User: The target is an EVE domain-containing protein from Mycolicibacterium.

Target sequence: MRIDLDTLGAWVIKCNPAVTELAPMVATGRANSSWCVAENYRTRLMAPGQQVVFWVSAHRQQGIWGAGTVTAAPAPVDGALRVGVCLPLLSRPVTAAELKVVPGLAGIEPLRAPQQSNPSWLHAGEWDLVAPLLSAAR

Starting antibody Fv: VH: QVQLQQPGADLVRPGVSVKLSCKASGYTFTGYAMNWVKQRPGQGLEWIGMIDPGEGGSRLSQKFKDKATLTVDKSSSTAYMQLSSPTSEDSAVYYCARRDHDTGTLDYWGQGTLVTVSA VL: DIVLTQSPASLTVSLGQRATISCRASKSLIIFGDNDLEWYQQKPGQPPKLLIYRASILQSGIPARFSGSGSRTDFTLTINPVEADDVATYYCQQSYSSPETFGGGTKLEIK

The predicted pose of the binder on its target:
């Protein structure tokens, strides 16, 4: 399925702890406000106000650690394309293990393709299932 | 079975850069971050940094930002650390170690390469 | 940088006794209720070997006579009973923040 604005539920910004340290984000209660993204048709769709979830990979508590919105469309910074976001952390993670047991969520892109370049995405139906879990974890 | 193969020793002239290798086998190389750790003779362990072999991004300790460069060759499942402008302070055993993504720990280590920077 | 202070620097115990090694962190190591502290064993001429992760979880294949306890800034590795194979240097390590750091090590010897 190809992403368009009618099928988009939320973007997924993935953090690999091997590349980006977690402790500063935990200390402030927010993920970093700027993230590298691939230059492709997905990133040309990213715009302020769209929903974003913050995904931590390669971690014992891997899964969704935060949620928020795009604050600035992707733009070049030092030879890389970077998106602006506001991503407050949840009070607890919604783990990959919890997501896998929800019908309709076992096949979401961050679970299927953990090495996919940022951004990943959730389609509208997937977002409808994820959003209540995020509300419960705030 | 997971193995990280490192050469046992490397004799290095001062100021001549050296590239240390760590050949991985027994697992999917691109799925686990590779770490590098320094240990001077008779002393403790010092973390240098880590590299994601899938995406190629890395984190380095500030102490090593101008000393070490981490790279990978995915086709040979080999991680590299280059030491620039070595001095006697760089004489040490250098370990590579795999970071397990389920536990976040360094669960498999190479045997280490003893780097000796001649005076 | 987070400093990990191990004590004692060395200890000598008799076979069958309890050994207790302390690690104190300069900052709390908790992320979402988990302590990012590991314990490693290193024998001469060998790489370090993981014993305990998240302060208290025994790595697969490690004997139950090794245990870890503590939280936030104060952590303990306990070996009970000590066996001859335990002669080694023990390190705590934090992976909470960059740079990751190790304690100075504790050398265990048998009397």

All structures are predicted, and each outcome comes from comparing modelled interfaces, not from measurement.

The first trial is H:E55K (numbering is sequential per chain; H: and L: mark the heavy and light chains, and target residues have no prefix). This CDR-H2 glutamate only grazes Q115. What happens?

Reply: Computed binding goes up, and the variant becomes the working design. The lysine lightly touches Q115, Q116 and S117, while H:R59 gains a backbone-to-backbone hydrogen bond with A18. No salt bridge forms, so the benefit may come from the loop settling better against the target.

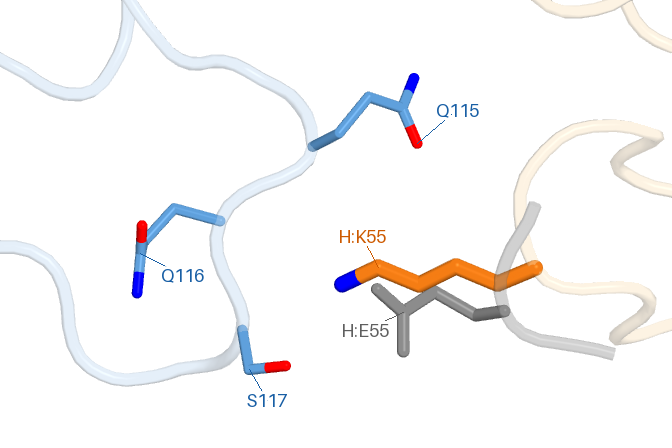
H:E55K is shown with the old side chain gray, the new one orange, and target residues Q115, Q116 and S117 blue. In every panel, a dashed line is a polar contact in that particular model; the description keeps to bonds found in a majority of the models.

User: H:R59 hydrogen-bonds to the backbones of P17 and A18 and lies along A18 through E21. What does H:R59G do?

Reply: It is predicted to be very harmful. No reliable pose emerges, probably because glycine removes the long side chain that fastens CDR-H2 to this target loop.

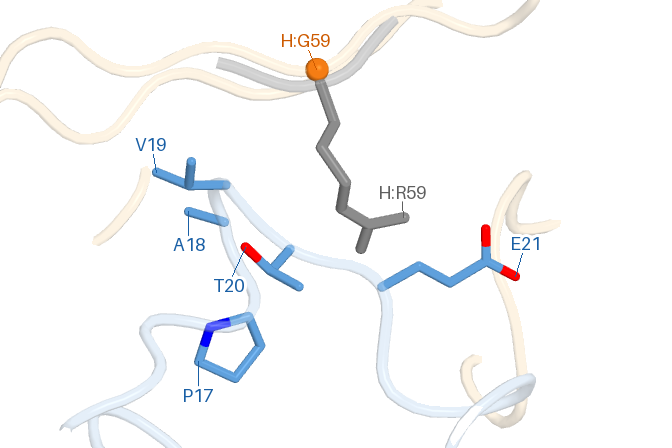
H:R59G is overlaid on the earlier pose beside P17 through E21.

User: And H:I51V, where the isoleucine just brushes A18?

Reply: Computed binding goes down sharply, and the antibody's placement becomes uncertain. So faint a contact doesn't explain this; the isoleucine may support CDR-H2 from within.

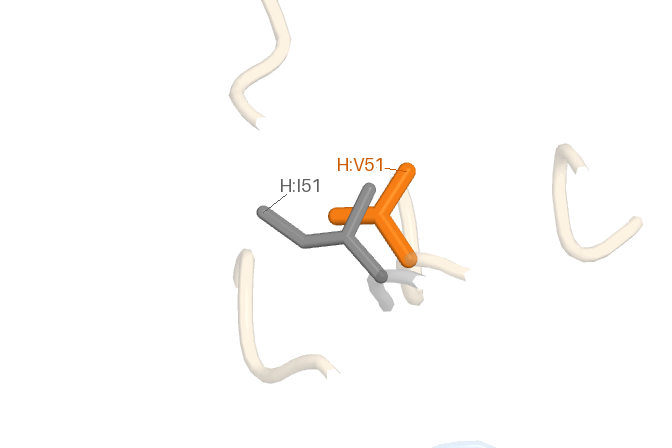
H:I51V is shown with no target residue near enough to draw.

User: In CDR-L1, L:I31 rests against V26 and W65. How does L:I31M fare?

Reply: This mutation is predicted to be helpful and is kept. Methionine retains both contacts and adds L22 and A23, while H:K55 gains a hydrogen bond to the Q115 backbone. A longer, unbranched side chain probably covers more of this hydrophobic patch.

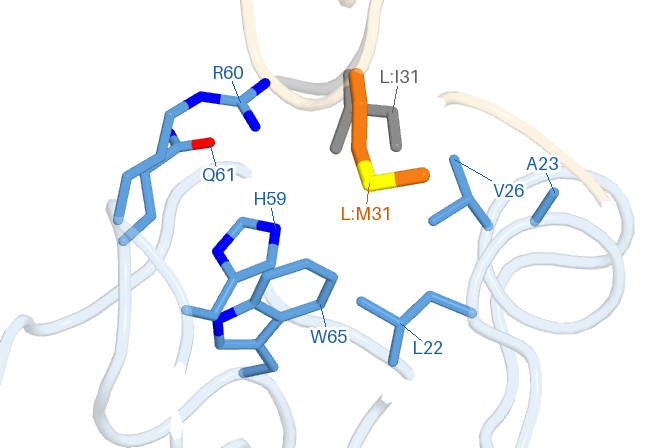
L:I31M appears with neighbours including L22, A23, V26 and W65.

User: Next is H:T103I+L:F32L+L:D34I. H:T103 grazes R60, and L:D34 forms a salt bridge with it. L:F32 lies against W65 and S91 through P93, its backbone hydrogen-bonded to Q61.

Reply: Computed binding goes far down, leaving no dependable pose. Losing both an aromatic ring and a charge pair is a plausible cause, though the mutations' effects can't be separated.

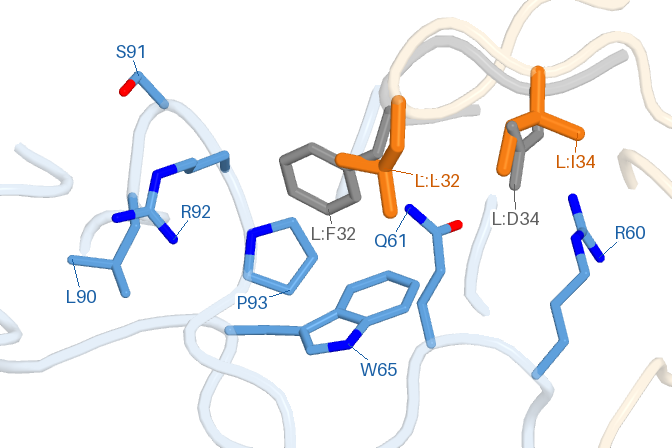
L:F32L+L:D34I is overlaid on the earlier pose near R60, Q61, W65 and P93.

User: What about H:D52Y+H:D102E+L:D34E+L:S98D? H:D52 hydrogen-bonds to N16, H:D102 brushes R60, L:D34 pairs with R60, and L:S98 touches E21 and bonds to it through its own backbone.

Reply: The set is predicted to be strongly harmful. H:Y52 trades the N16 hydrogen bond for one to Q115 and presses against N16, A18 and V19. H:E102 still brushes R60 and L:E34 keeps the salt bridge, but L:D98 puts negative charge beside E21. H:R59 also loses its A18 bond, and L:F32 shifts from S91 and R92 to L89. Tyrosine's bulk and the charge repulsion may both contribute.

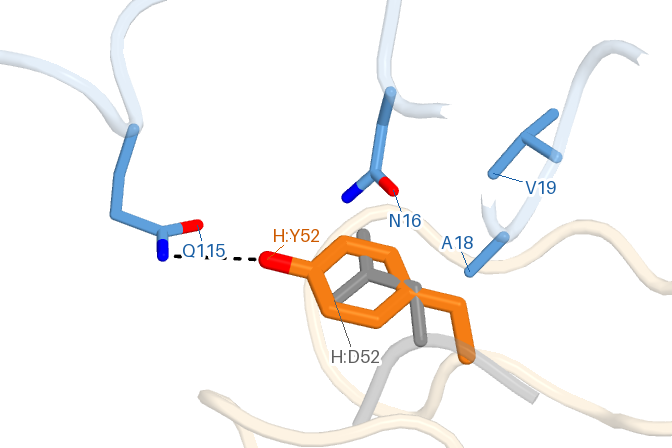
H:D52Y is shown with N16, A18, V19 and Q115.

User: H:D52Y+H:T103E+L:D34E again replaces the partner of N16, along with a light contact and a salt bridge to R60. What is the result?

Reply: Computed binding goes down steeply, with no trustworthy pose. H:D52Y and L:D34E recur from the previous trial, which casts suspicion on them, but neither is tested alone.

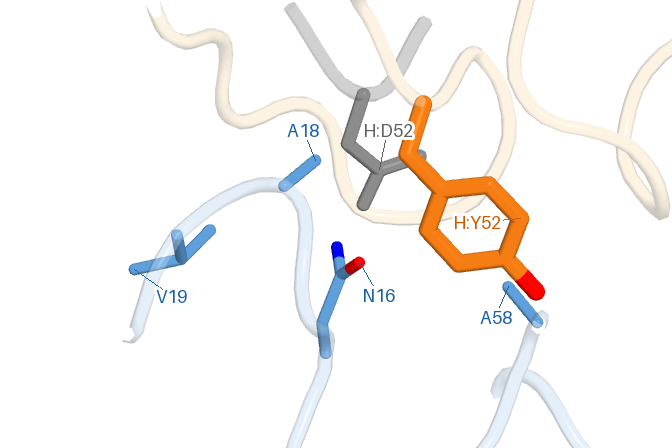
H:D52Y is shown with N16, A18, V19 and A58.

User: What if H:R59Y replaces the arginine lying along P17 through E21?

Reply: That is predicted to be very harmful, and the complex cannot be placed reliably. Since both glycine and tyrosine fail here, bulk alone seems insufficient. Arginine's reach, hydrogen-bond donors and positive charge near E21 may all matter.

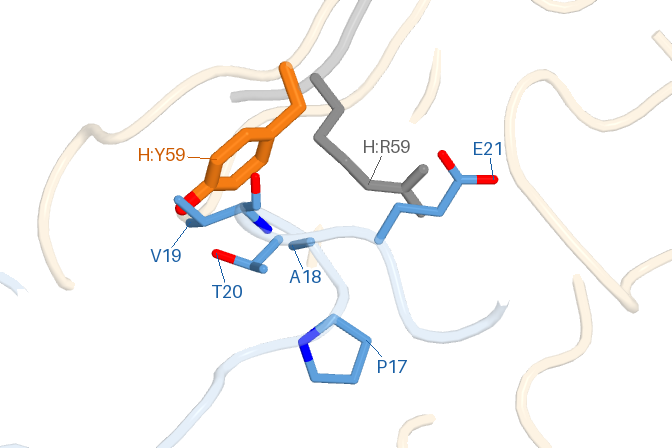
H:R59Y is superimposed on the earlier pose beside P17 through E21.

User: In H:G54A+H:S58N+H:D102S, the glycine has no lasting contact, the serine grazes A18 and V19, and the aspartate grazes R60. How does it compare?

Reply: Computed binding goes up, and all three join the working design. H:A54 now brushes Q115, while the other two keep their faint contacts. These small differences don't explain the gain, which might reflect loop shape.

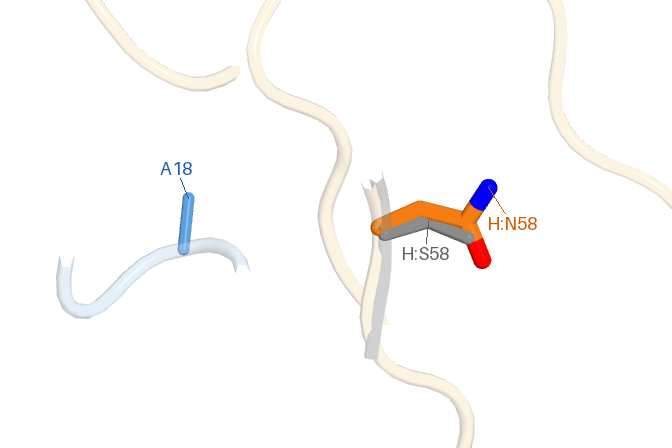
H:S58N is shown next to A18.

User: L:D34 has its salt bridge to R60. What does L:D34N do alone?

Reply: It is predicted to be harmful, so aspartate stays. Asparagine hydrogen-bonds to Q61 but gives up the salt bridge. The two side chains are nearly the same size, which suggests that negative charge is what counts here.

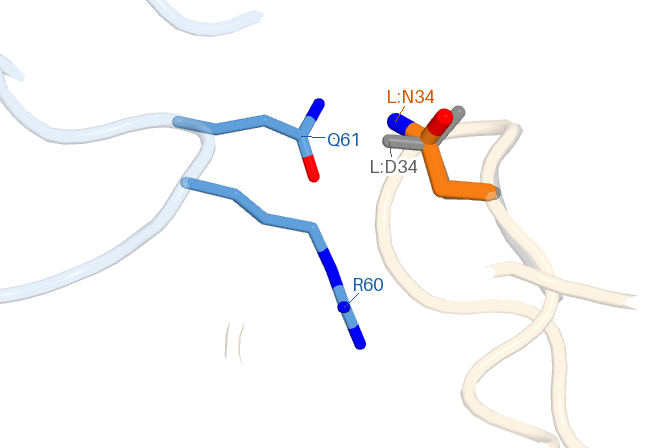
L:D34N is shown with R60 and Q61.

User: And L:F32H? The phenylalanine now contacts W65, L89 and S91 through P93, with its backbone bonded to Q61.

Reply: Computed binding goes down a long way, and no convincing pose remains. Histidine is aromatic but smaller and more polar, so this site probably favors a large hydrophobic ring.

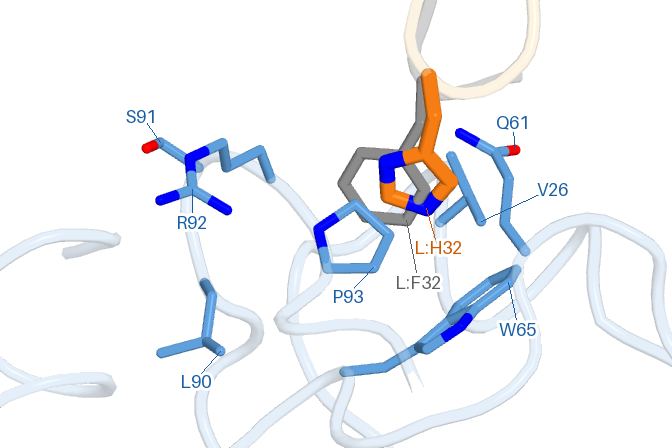
L:F32H is laid onto the earlier pose near Q61, W65 and S91 through P93.

User: Consider H:M50F+L:D36P+L:S97R. H:M50 sits against A18, L:D36 makes another salt bridge to R60, and L:S97 skims E21 and A23.

Reply: Together they are predicted to be severely harmful, and the pose is unresolved. Proline removes a charge and could distort CDR-L1, while the larger side chains could crowd the interface. No single mutation can be blamed.

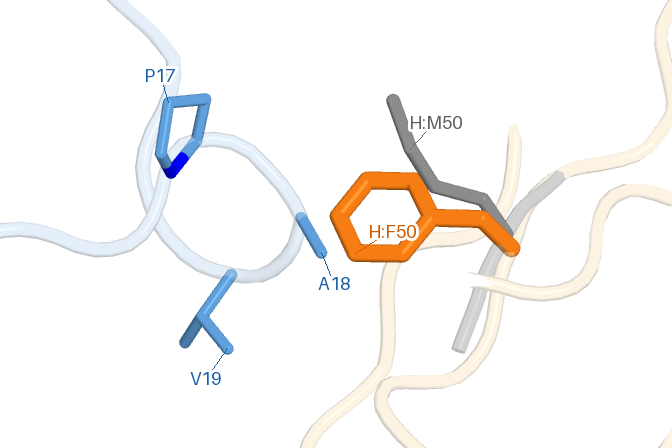
H:M50F is overlaid on the earlier pose beside P17, A18 and V19.

User: What of H:D52N+H:H101T+H:S102G+H:T103N? H:D52 bonds to N16. In CDR-H3, H:H101 leans on A58 and H59 and shares a backbone hydrogen bond with R60, which H:S102 and H:T103 lightly touch.

Reply: Computed binding goes down heavily. There is no reliable pose to inspect, but losing the histidine's packing, loosening CDR-H3 or altering the N16 bond could each play a part.

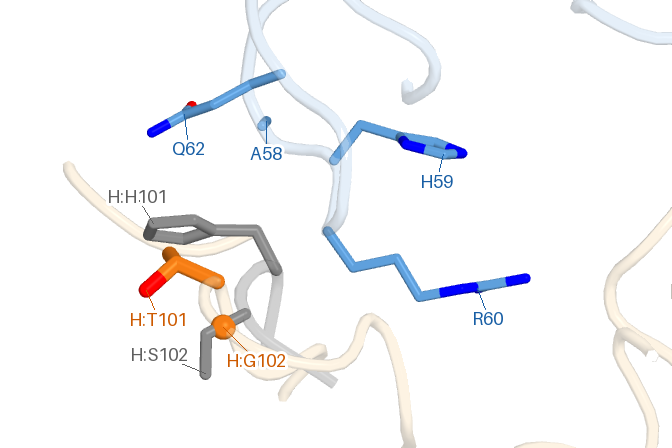
H:H101T+H:S102G is placed on the earlier pose with A58, H59, R60 and Q62.

User: In H:P53T+H:G104N+L:S95T, only the glycine touches the target, faintly, at R60. What changes?

Reply: The trio is predicted to be harmless but brings no clear gain, so it isn't carried forward. H:N104 still grazes R60, and neither threonine makes a lasting contact, which may be why they are tolerated.

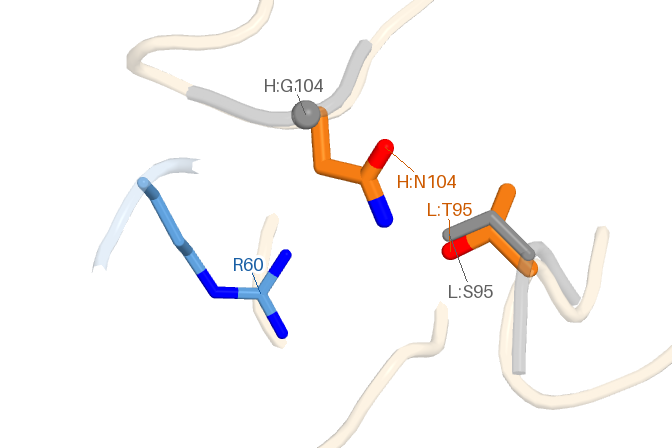
H:G104N+L:S95T is shown with R60.

User: How about H:G31D+H:R99L+L:L29V+L:S95T? None of these residues has a stable contact with the target.

Reply: This combination is predicted to be helpful and enters the working design. The new residues make no stable contact either, but the backbone hydrogen bond to Q61 moves from L:F32 to L:M31. The benefit is presumably indirect, perhaps through loop positioning, and can't be assigned to one mutation.

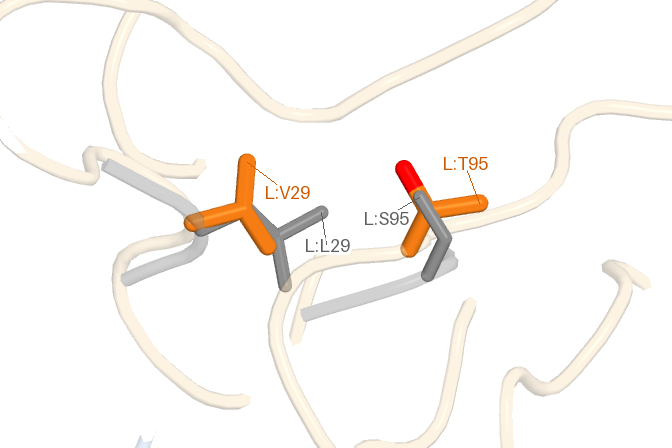
L:L29V+L:S95T is shown with no target residue close enough to draw.

User: Next is H:A54G+L:S97T+L:S98T. H:A54 brushes Q115, L:S97 skims E21 and A23, and L:S98 has both packing and a backbone bond with E21.

Reply: Computed binding goes down markedly. L:T97 gains a hydrogen bond to E21, but L:T98 keeps only its backbone bond, and L:M31 loses its bond to Q61. Branched threonines may fit CDR-L3 poorly, or glycine may loosen CDR-H2.

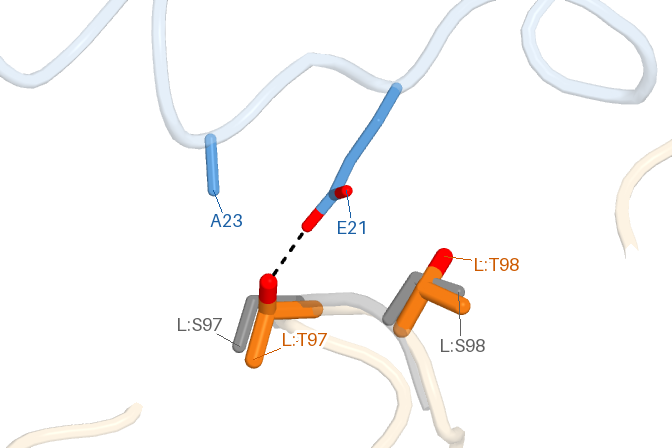
L:S97T+L:S98T is shown with E21 and A23.

User: And H:M50Y+L:D34E+L:S97E+L:S98A? H:M50 rests on A18, L:D34 bonds to R60 and Q61, and the serines meet E21 and A23 as before.

Reply: These mutations are predicted to be highly harmful and are dropped. The pose is uncertain, but a bulky ring beside A18 and an acid near E21 are plausible causes, echoing earlier unfavorable sets.

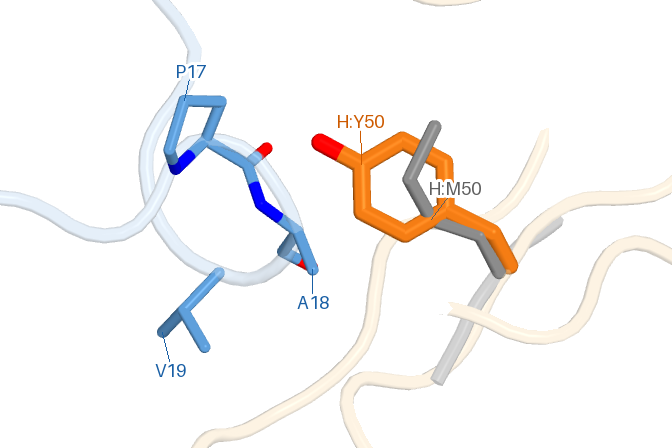
H:M50Y is overlaid on the earlier pose near P17, A18 and V19.

User: Which design is best overall, and what does this target want?

Reply: The best carries H:G31D+H:G54A+H:E55K+H:S58N+H:R99L+H:D102S+L:L29V+L:I31M+L:S95T. Its computed binding is far above that of the start, and its interface is modelled with confidence.

Final design: VH: QVQLQQPGADLVRPGVSVKLSCKASGYTFTDYAMNWVKQRPGQGLEWIGMIDPAKGGNRLSQKFKDKATLTVDKSSSTAYMQLSSPTSEDSAVYYCARLDHSTGTLDYWGQGTLVTVSA VL: DIVLTQSPASLTVSLGQRATISCRASKSVIMFGDNDLEWYQQKPGQPPKLLIYRASILQSGIPARFSGSGSRTDFTLTINPVEADDVATYYCQQTYSSPETFGGGTKLEIK

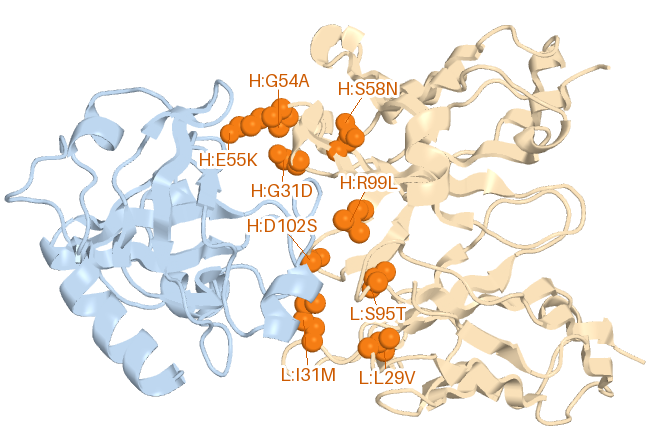
The final complex shows the target in pale blue, the binder in pale orange and the changed side chains as orange spheres.

On the heavy chain, the predictions favor H:R59 stretched along P17 through E21, and H:K55 donating a hydrogen bond to the Q115 backbone. H:M50 on A18, H:D52 at N16 and H:H101 against A58 and H59 look worth keeping, though they change only in groups.

On the light chain, they favor the flexible, hydrophobic L:M31 and the nonpolar ring of L:F32 around W65. The acids L:D34 and L:D36 pair with R60, perhaps offsetting the nearby positive charge of L:R54, while L:Y96 covers A23 and the small L:S98 meets E21.

The predictions argue against replacing H:R59, shortening H:I51, making L:F32 polar or neutralizing L:D34. Less certainly, they disfavor aromatic replacements for H:M50 or H:D52, and acids facing E21. Positions with little or no target contact deserve attention too, since they can move computed binding either way.